# Side-chain preferences at a modelled nanobody interface with UreE

The target was the urease accessory protein UreE from Chamaesiphon, possibly a single domain of it: MSNDSSSTTAIAIDRKLDRHHHSSSPLLLWLTAEERTRSRHHFITADGTPVSLQLPRGTVLVDGDLLGSETTGVVVKVAAKPEPVLTVTSENAIDLLRAAYHLGNRHVSLEIAPTYLRLTPDSVLERMLVQLGDLQVVAEIAPFSPQGGAYRHQH

The starting binder was a 125-residue nanobody: QVQLVESGGGSVQAGGSLRLSCAASGKISPHYFMGWFRQAPGKEREGVAALALASGRTYYADSVKGRFTVSLDNAKNTVYLQMNSLKPEDTALYYCAAYFASGSSPFDPSGAAYWGQGTQVTVSA

Co-folded model of the target and the binder:
């Protein structure tokens, strides 16, 4: 990665702040769902500021989290970066429940909401969902927040 | 909703210069980067230059640093790529993109990316 600033060093971000912490101008950190699972990683904020996350291992970030730097006082706000997803809807709630059951059997990382499901695009899963019938399956760019614990519950 | 239109490509002899333009037709979030990417036949697309709209901060691939300059004209809603001292290896289809660059790299156009159609740059030895 090229950077035209010879004096810029990454700001160490080492703690979560209270969600009511008042900051007039937090730096925005737009992260995909996968990137939000990286508690110790180097990122660039929306304004181009390099930050180094140094949070406890296993920390998973969510949209709206506020993060702080003990040494600089810098505040970062995490935002869910819109990313490619399949969004699944239906006129009948039972059809969504059945779809979630089938996707769960395949251990798919899934966002579950009252009126929709979301998953990472996958052509095999997309065909399966269409073939179940009575589902609307749309590829789109949207925030993705898969169910908590999905990354820990593997075969 | 947002359309990006590139122009300024063409053929030039090695050592020459070209200026590419990317005009945006629509509102682009100030949290986006605008960047130039290129793809030569048989190669993967690579980032060339990017500009953070919020700060004006610029980024360059090592292969073009010192030769290429990215800039923004807010009044015309247009991003430019000034390409100097061109080499045959700069031959590629050049794309403009608007994207959330926040993340691991200033050249990661995943998520909410808007792409232009591409403009060809050919540099003869």
């Amino acid at each position: 990665m090229s950077n035209d600033s010879s004096s810029t060093t990454a700001i160490a971000i080492d703690r979560k702040l209270d969600r009511h912490h008042h900051s007039s101008s937090p730096l925005l950190l737009w992260l995909t769902a996968e990137e939000r699972t990286r508690s110790r990683h180097h990122f660039i904020t929306a304004d181009g500021t390099p930050v180094s996350l140094q949070l406890p291992r296993g920390t998973v970030l969510v949209d709206g989290d506020l993060l702080g730097s003990e040494t600089t006082g810098v505040v970062v706000k995490v935002a869910a970066k819109p990313e490619p997803v399949l969004t699944v809807t239906s006129e009948n709630a039972i059809d969504l429940l059945r779809a979630a059951y089938h996707l769960g059997n395949r251990h798919v990382s899934l966002e579950i909401a009252p009126t929709y499901l979301r998953l990472t695009p996958d052509s095999v899963l997309e065909r399966m969902l269409v073939q179940l019938g009575d589902l609307q399956v749309v590829a789109e760019i949207a925030p993705f927040s898969p169910q908590g614990g999905a990354y820990r519950h593997q075969h | 909703q947002v359309q990006l239109v590139e122009s300024g490509g063409g053929s030039v002899q090695a050592g020459g210069s070209l200026r590419l333009s990317c005009a945006a037709s629509g509102k682009i979030s100030p949290h986006y980067f605008m960047g130039w990417f290129r793809q030569a036949p048989g190669k993967e697309r690579e980032g060339v230059a990017a500009l953070a709209l919020a700060s004006g901060r610029t980024y360059y691939a090592d292969s073009v640093k010192g030769r290429f300059t990215v800039s923004l004209d807010n009044a015309k809603n247009t991003v430019y790529l000034q390409m100097n001292s061109l080499k045959p290896e700069d031959t590629a289809l050049y794309y403009c993109a608007a994207y959330f660059a926040s993340g691991s790299s200033p050249f990661d156009p995943s998520g909410a990316a808007y792409w232009g159609q591409g403009t060809q740059v050919t540099v003869s030895a």

The site combined target strands bearing Leu28, Trp30 and Ile44 with loops bearing Asp47, Lys81 and Pro82. In the starting design, the binder's CDR1 loop lay against Leu28 and Trp30, CDR2 met Asp47 and Gly48, and CDR3 spanned Trp30, Ile44, Lys81 and Pro82. Numbering is sequential along each chain and follows no antibody scheme.

Structures and changes in binding were both predicted by computer, not measured in the laboratory. Each trial was made on, and compared with, the current lead, the best design up to that point.

## CDR3 and the Ile44 strand

Trial 1 combined F100Y and G103R and was predicted to bind far worse. Binder Phe100 had rested against target Trp30, Lys81 and Pro82, while Gly103 had formed a backbone hydrogen bond with target Ile44. The variant could not be placed reliably on the target. Arginine may have been too large for so close a backbone approach, although its effect could not be separated from that of the tyrosine.

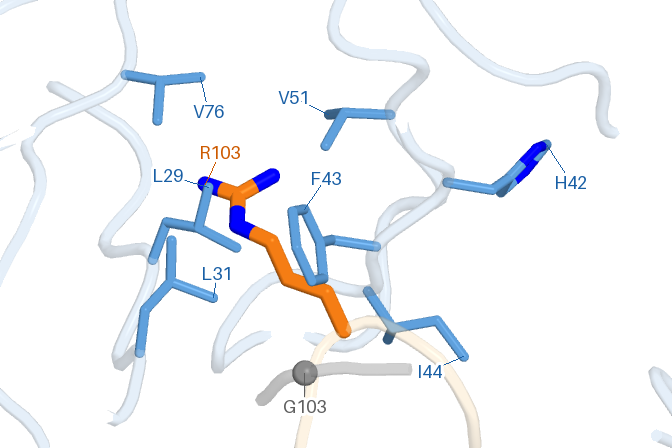
G103R overlaid on the earlier design's pose, with the old residue in gray, the new side chain in orange and target residues, including His42, Phe43 and Ile44, in blue. Each close-up shows one of several predicted models, with close polar atoms joined by dashes; the discussion ignores those that don't recur across predictions.

In trial 2, P106D was predicted to be very harmful. Binder Pro106 had lain against target Ile44, and with aspartate no dependable binding arrangement emerged. A carboxylate is costly to remove from water, and the hydrocarbon side chain of Ile44 probably offered nothing in return.

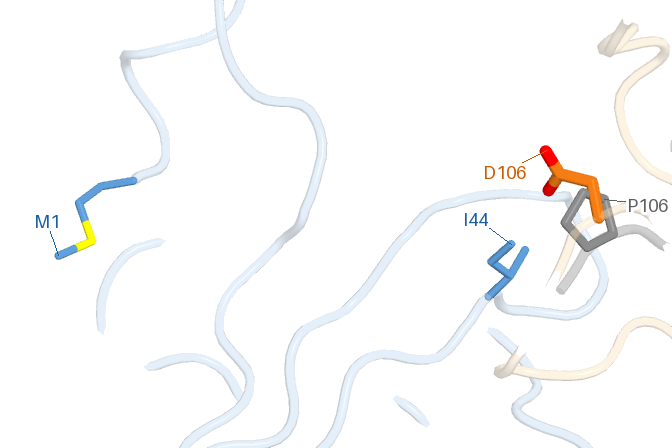
P106D with target Met1 and Ile44.

Trial 3 made P106Y, which was predicted to bind better and became the current lead. Tyrosine kept the contact with target Ile44 and extended to Gly48, packing against it and hydrogen bonding to its backbone. A ring tipped with a hydroxyl plausibly suited this mix of nonpolar surface and exposed backbone. Elsewhere, binder Ala101 gained contact with Ile44, Arg57 stopped packing against Gly48, and Asp108 no longer sat near the like charge of target Glu35.

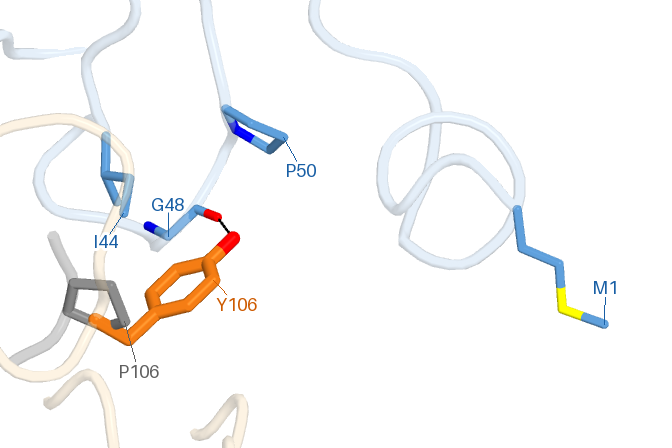
P106Y with target Ile44, Gly48 and Pro50.

## The Trp30 face and the Asp47 loop

Trial 4 paired H31M in CDR1 with A101D in CDR3, and predicted binding was far worse. Binder His31 had covered target Leu28, Trp30 and Ala46, and Ala101 had touched Ile44; the variant's position was too uncertain to assign contacts. Either the loss of a flat ring beside tryptophan or the arrival of a charge beside isoleucine could have been responsible.

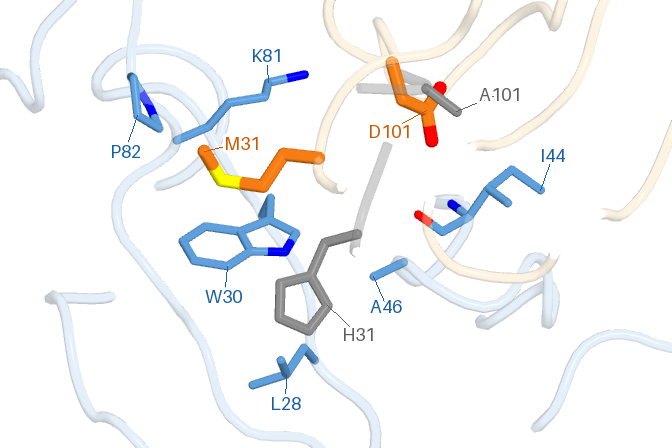
H31M and A101D with target Leu28, Trp30, Ile44, Ala46, Lys81 and Pro82.

The CDR2 mutation S55F, in trial 5, was predicted to be strongly harmful. Phenylalanine still touched target Asp47 but could not replace the serine's hydrogen bond to that residue's backbone. Neighbouring bonds, from binder Arg57 to target Thr49 and from Tyr59 to the Gly48 backbone, also disappeared, and binder Asp108 again approached Glu35. The bulky ring appeared to disturb a polar network extending beyond its own position.

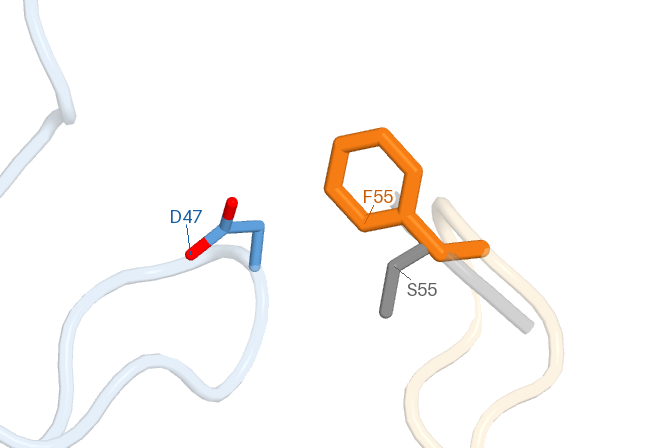
S55F with target Asp47.

Trial 6 introduced S29H in CDR1, which was predicted to be helpful and was carried forward. Serine had made no consistent contact, whereas histidine reached target Trp30, and binder His31 gained a hydrogen bond to the same residue. The larger, aromatic side chain probably allowed CDR1 to engage the tryptophan more fully.

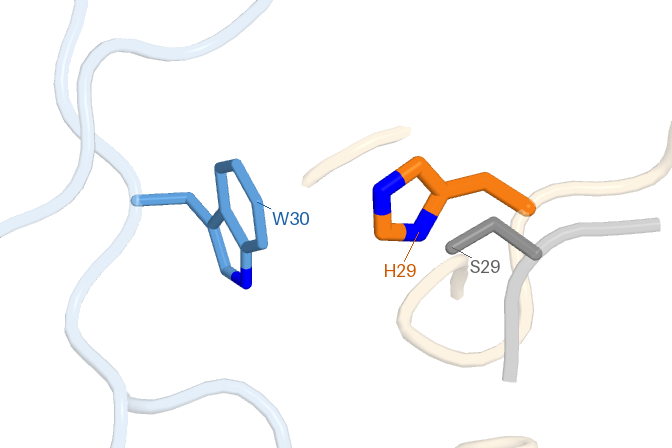
S29H with target Trp30.

## CDR3 from His42 to Pro84

With S102N and Y106Q, the trial 7 variant was predicted to bind far worse. Binder Ser102 only grazed the target in the current lead, as did its replacement. Gln106 preserved the Ile44 contact and the hydrogen bond to the Gly48 backbone, but not the tyrosine's packing against Gly48. Binder Ala54 also lost contact with target Ala46, while Arg57 and Ser110 lost hydrogen bonds to the Asp47 backbone and Glu35, respectively. This was consistent with a role for the tyrosine ring, though S102N may have contributed.

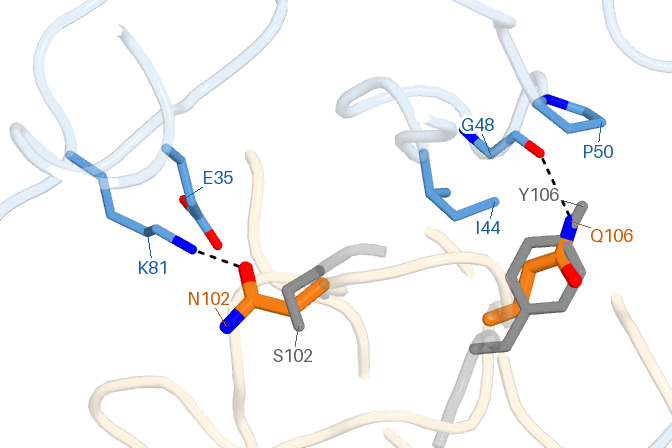
Y106Q and S102N with target Glu35, Ile44, Gly48, Pro50 and Lys81.

In trial 8, F100K was predicted to do considerable harm. The binder's phenyl ring had sat among target Trp30, Lys81 and Pro82, and the lysine variant yielded no trustworthy complex. Lysine presumably lacked the broad nonpolar face this patch favored, and it would also have brought a positive charge close to Lys81.

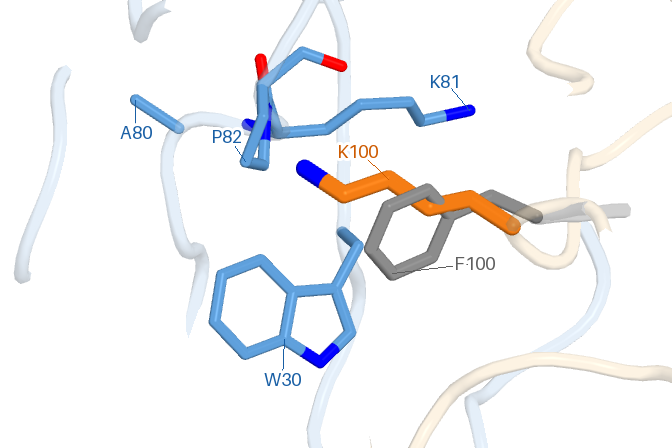
F100K overlaid on the earlier design's pose, with target Trp30, Ala80, Lys81 and Pro82.

Trial 9 combined S104G and G111V; the variant was predicted to bind better, and both mutations entered the current lead. Each position had previously only brushed the target. Gly104 now formed a backbone hydrogen bond with target His42, and Val111 supplied a nonpolar contact with Pro84. The backbone of binder Ala101 gained a bond to Lys81, while Ser110 lost its bonds to Glu35 and Lys81, and Ala112 its backbone bond to Pro82. Closer backbone pairing, added hydrophobic packing or both could explain the gain.

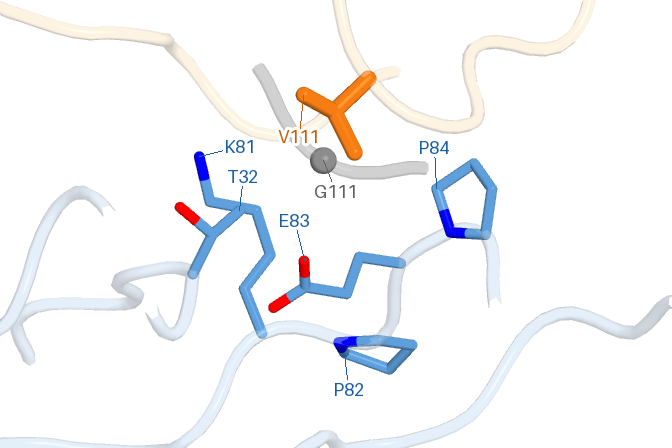
G111V with target Thr32 and Lys81 through Pro84.

H29N and V111G, tested together in trial 10, were predicted to be very harmful. Asparagine did not maintain the histidine's contact with target Trp30, and glycine left Pro84 scarcely touched. The backbone bond between binder Gly103 and target Ile44 was also lost. Reduced packing at these separate patches probably mattered, but the share of each mutation was unresolved.

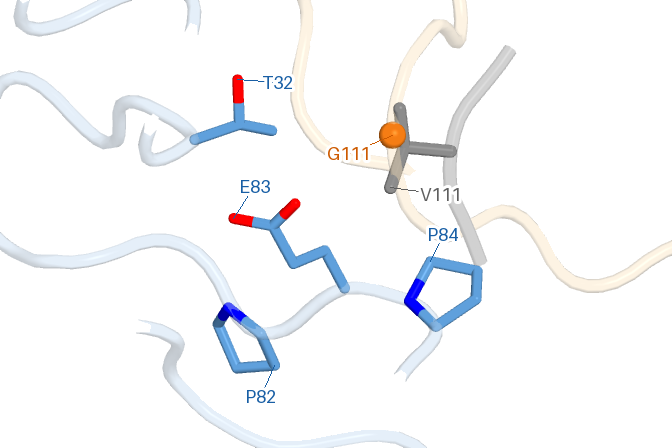
V111G with target Thr32, Pro82, Glu83 and Pro84.

## The Asp47 and Lys81 loops

Trial 11 made S55T and A101H and was predicted to bind worse. Binder His101 retained the backbone bond to target Lys81 and added contact with Ile44. Thr55 stayed against Asp47 but, despite its hydroxyl, lost the hydrogen bond to that backbone. As with S55F, the bonds from binder Arg57 to Thr49 and Tyr59 to Gly48 vanished. This recurrence suggested that even an extra methyl group unsettled CDR2, although a cost from His101 could not be excluded.

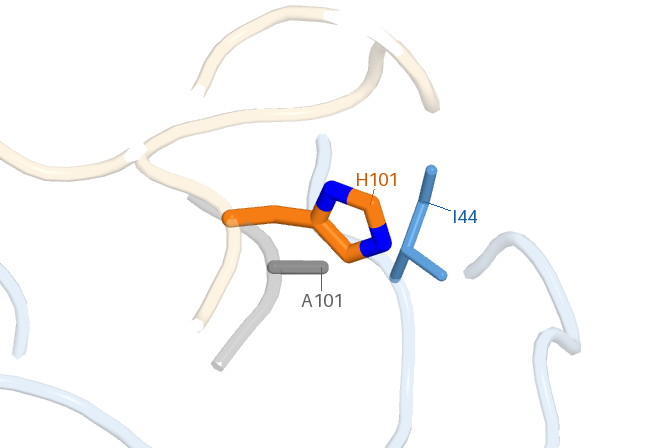
A101H with target Ile44.

For F100I, in trial 12, the prediction was weaker binding. Isoleucine still met target Trp30 and Lys81 but no longer reached Pro82. Binder His31, Ala101 and Gly103 lost hydrogen bonds to Trp30, Lys81 and Ile44, respectively, and new contacts from Ala52, Tyr59 and Ser102 evidently did not compensate. The penalty was milder than with lysine, suggesting that hydrophobicity met part of the requirement and the ring's size and shape supplied the rest.

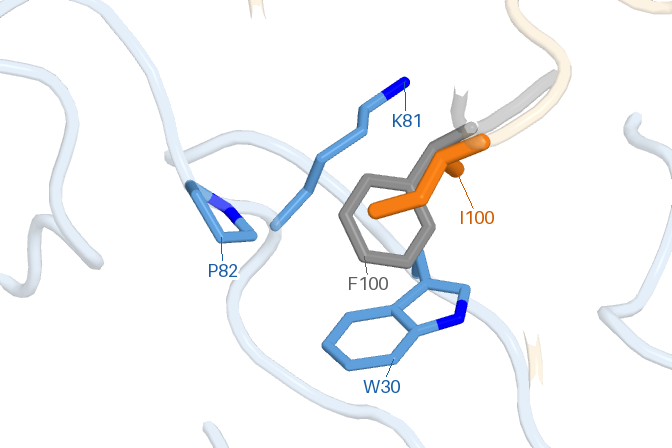
F100I with target Trp30, Lys81 and Pro82.

## The target backbone from His42 to Gly48

Trial 13 tested G103P, which was predicted to bind far worse. The backbone of binder Gly103 had hydrogen bonded to target Glu35 and to the backbone of Ile44; with proline, the binder's placement became uncertain. Proline has no amide hydrogen and restricts backbone rotation, either of which could have prevented this close pairing.

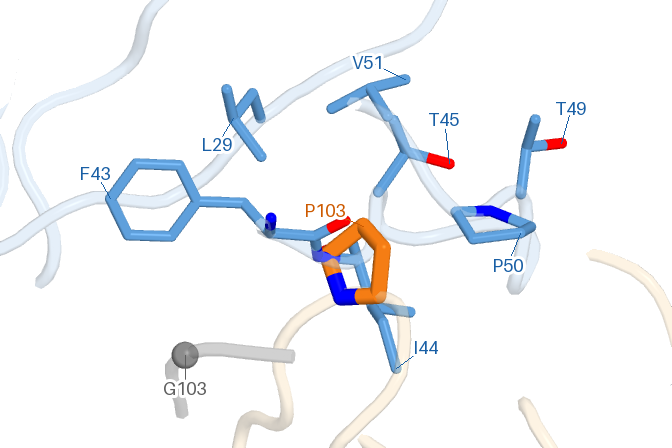
G103P overlaid on the earlier design's pose, with target residues including Phe43, Ile44 and Thr45.

In trial 14, A54R with G104I was predicted to be harmful. Binder Arg54 touched target Leu28 and Ala46 as well as Asp47, which alanine had already reached, but formed no salt bridge. Ile104 lay against His42 in place of the glycine's backbone hydrogen bond. Broader contact therefore did not ensure a better prediction; the lost bond or the cost of accommodating arginine may have outweighed it.

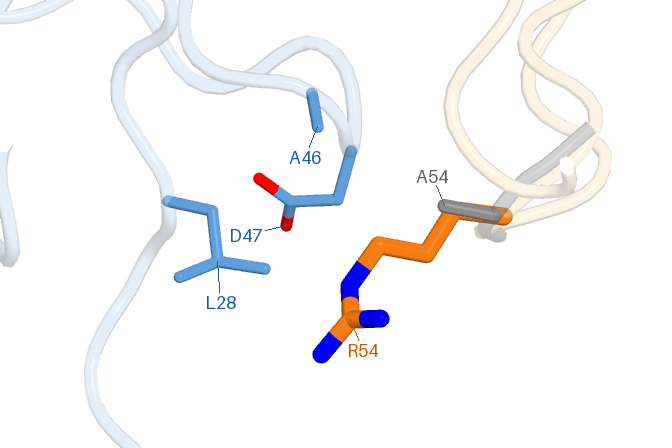
A54R with target Leu28, Ala46 and Asp47.

The CDR1 mutation F33Y, in trial 15, was predicted to be harmless but of no clear benefit, and it was not retained. Binder Phe33 had contacted target Ile44, whereas tyrosine touched Ala46 and hydrogen bonded to the backbones of Thr45 and Gly48. Binder Ser102 gained a bond to Lys81, but Gly103 and Gly104 lost their backbone pairing with Ile44 and His42. The gains and losses appeared roughly to cancel.

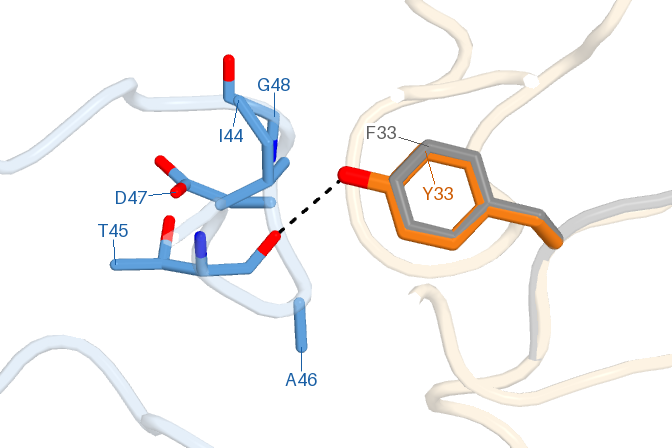
F33Y with target Ile44 through Gly48.

Trial 16 combined R57S and G103P, and the variant was predicted to bind far worse. Binder Arg57 had formed a salt bridge with target Asp47 and a hydrogen bond with Thr49, while Gly103 had bonded to Glu35 and Ile44. No reliable complex was obtained. Because G103P alone had already been very harmful in the predictions, this trial revealed little about the need for arginine.

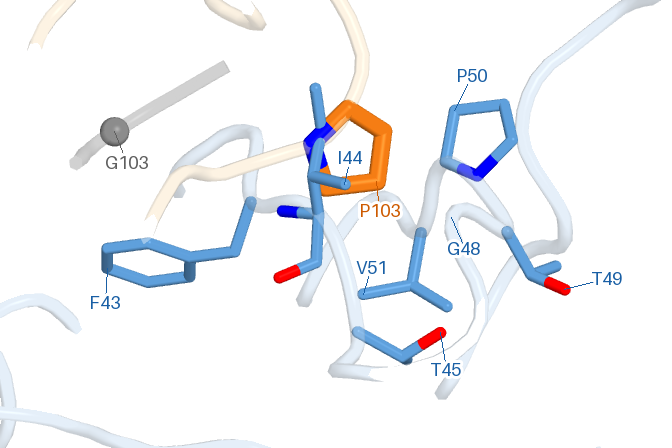
G103P overlaid on the earlier design's pose, with target Phe43 through Thr45 and Gly48 through Val51.

## The interface as a whole

The best design came from trial 9, carried S29H, S104G, P106Y and G111V, and was predicted to bind far better than the start, with a confidently modelled interface.

Its sequence was: QVQLVESGGGSVQAGGSLRLSCAASGKIHPHYFMGWFRQAPGKEREGVAALALASGRTYYADSVKGRFTVSLDNAKNTVYLQMNSLKPEDTALYYCAAYFASGGSYFDPSVAAYWGQGTQVTVSA

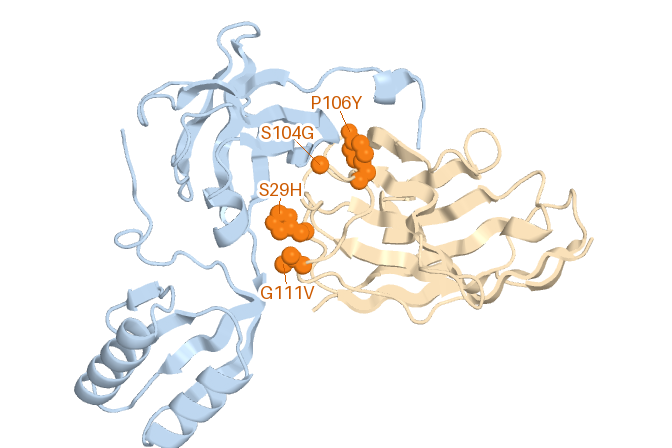
The whole final complex, with the target in pale blue, the binder in pale orange and the side chains that differ from the start as orange spheres.

The predictions favored rings against the target's nonpolar surfaces. Binder His29, His31 and Phe100 gathered around target Trp30, with Phe100 also covering Lys81 and Pro82, while Tyr106 linked the Ile44 side chain to the Gly48 backbone. Binder Val111 extended the hydrophobic contact to Pro84, although its benefit was never isolated from that of Gly104.

Where the binder met target backbone closely, the predictions favored small residues: glycines at 103 and 104 along Ile44 and His42, and serine at 55 against Asp47, beside the polar contacts of Arg57 and Tyr59. Single mutations argued against aspartate at binder position 106, lysine or isoleucine at 100, proline at 103 and a bulky ring at 55. Overall, the predictions favored added packing around Trp30 and the Ile44 to Gly48 segment, provided that the backbone pairing of CDR3 and the hydrogen bonds of CDR2 were preserved.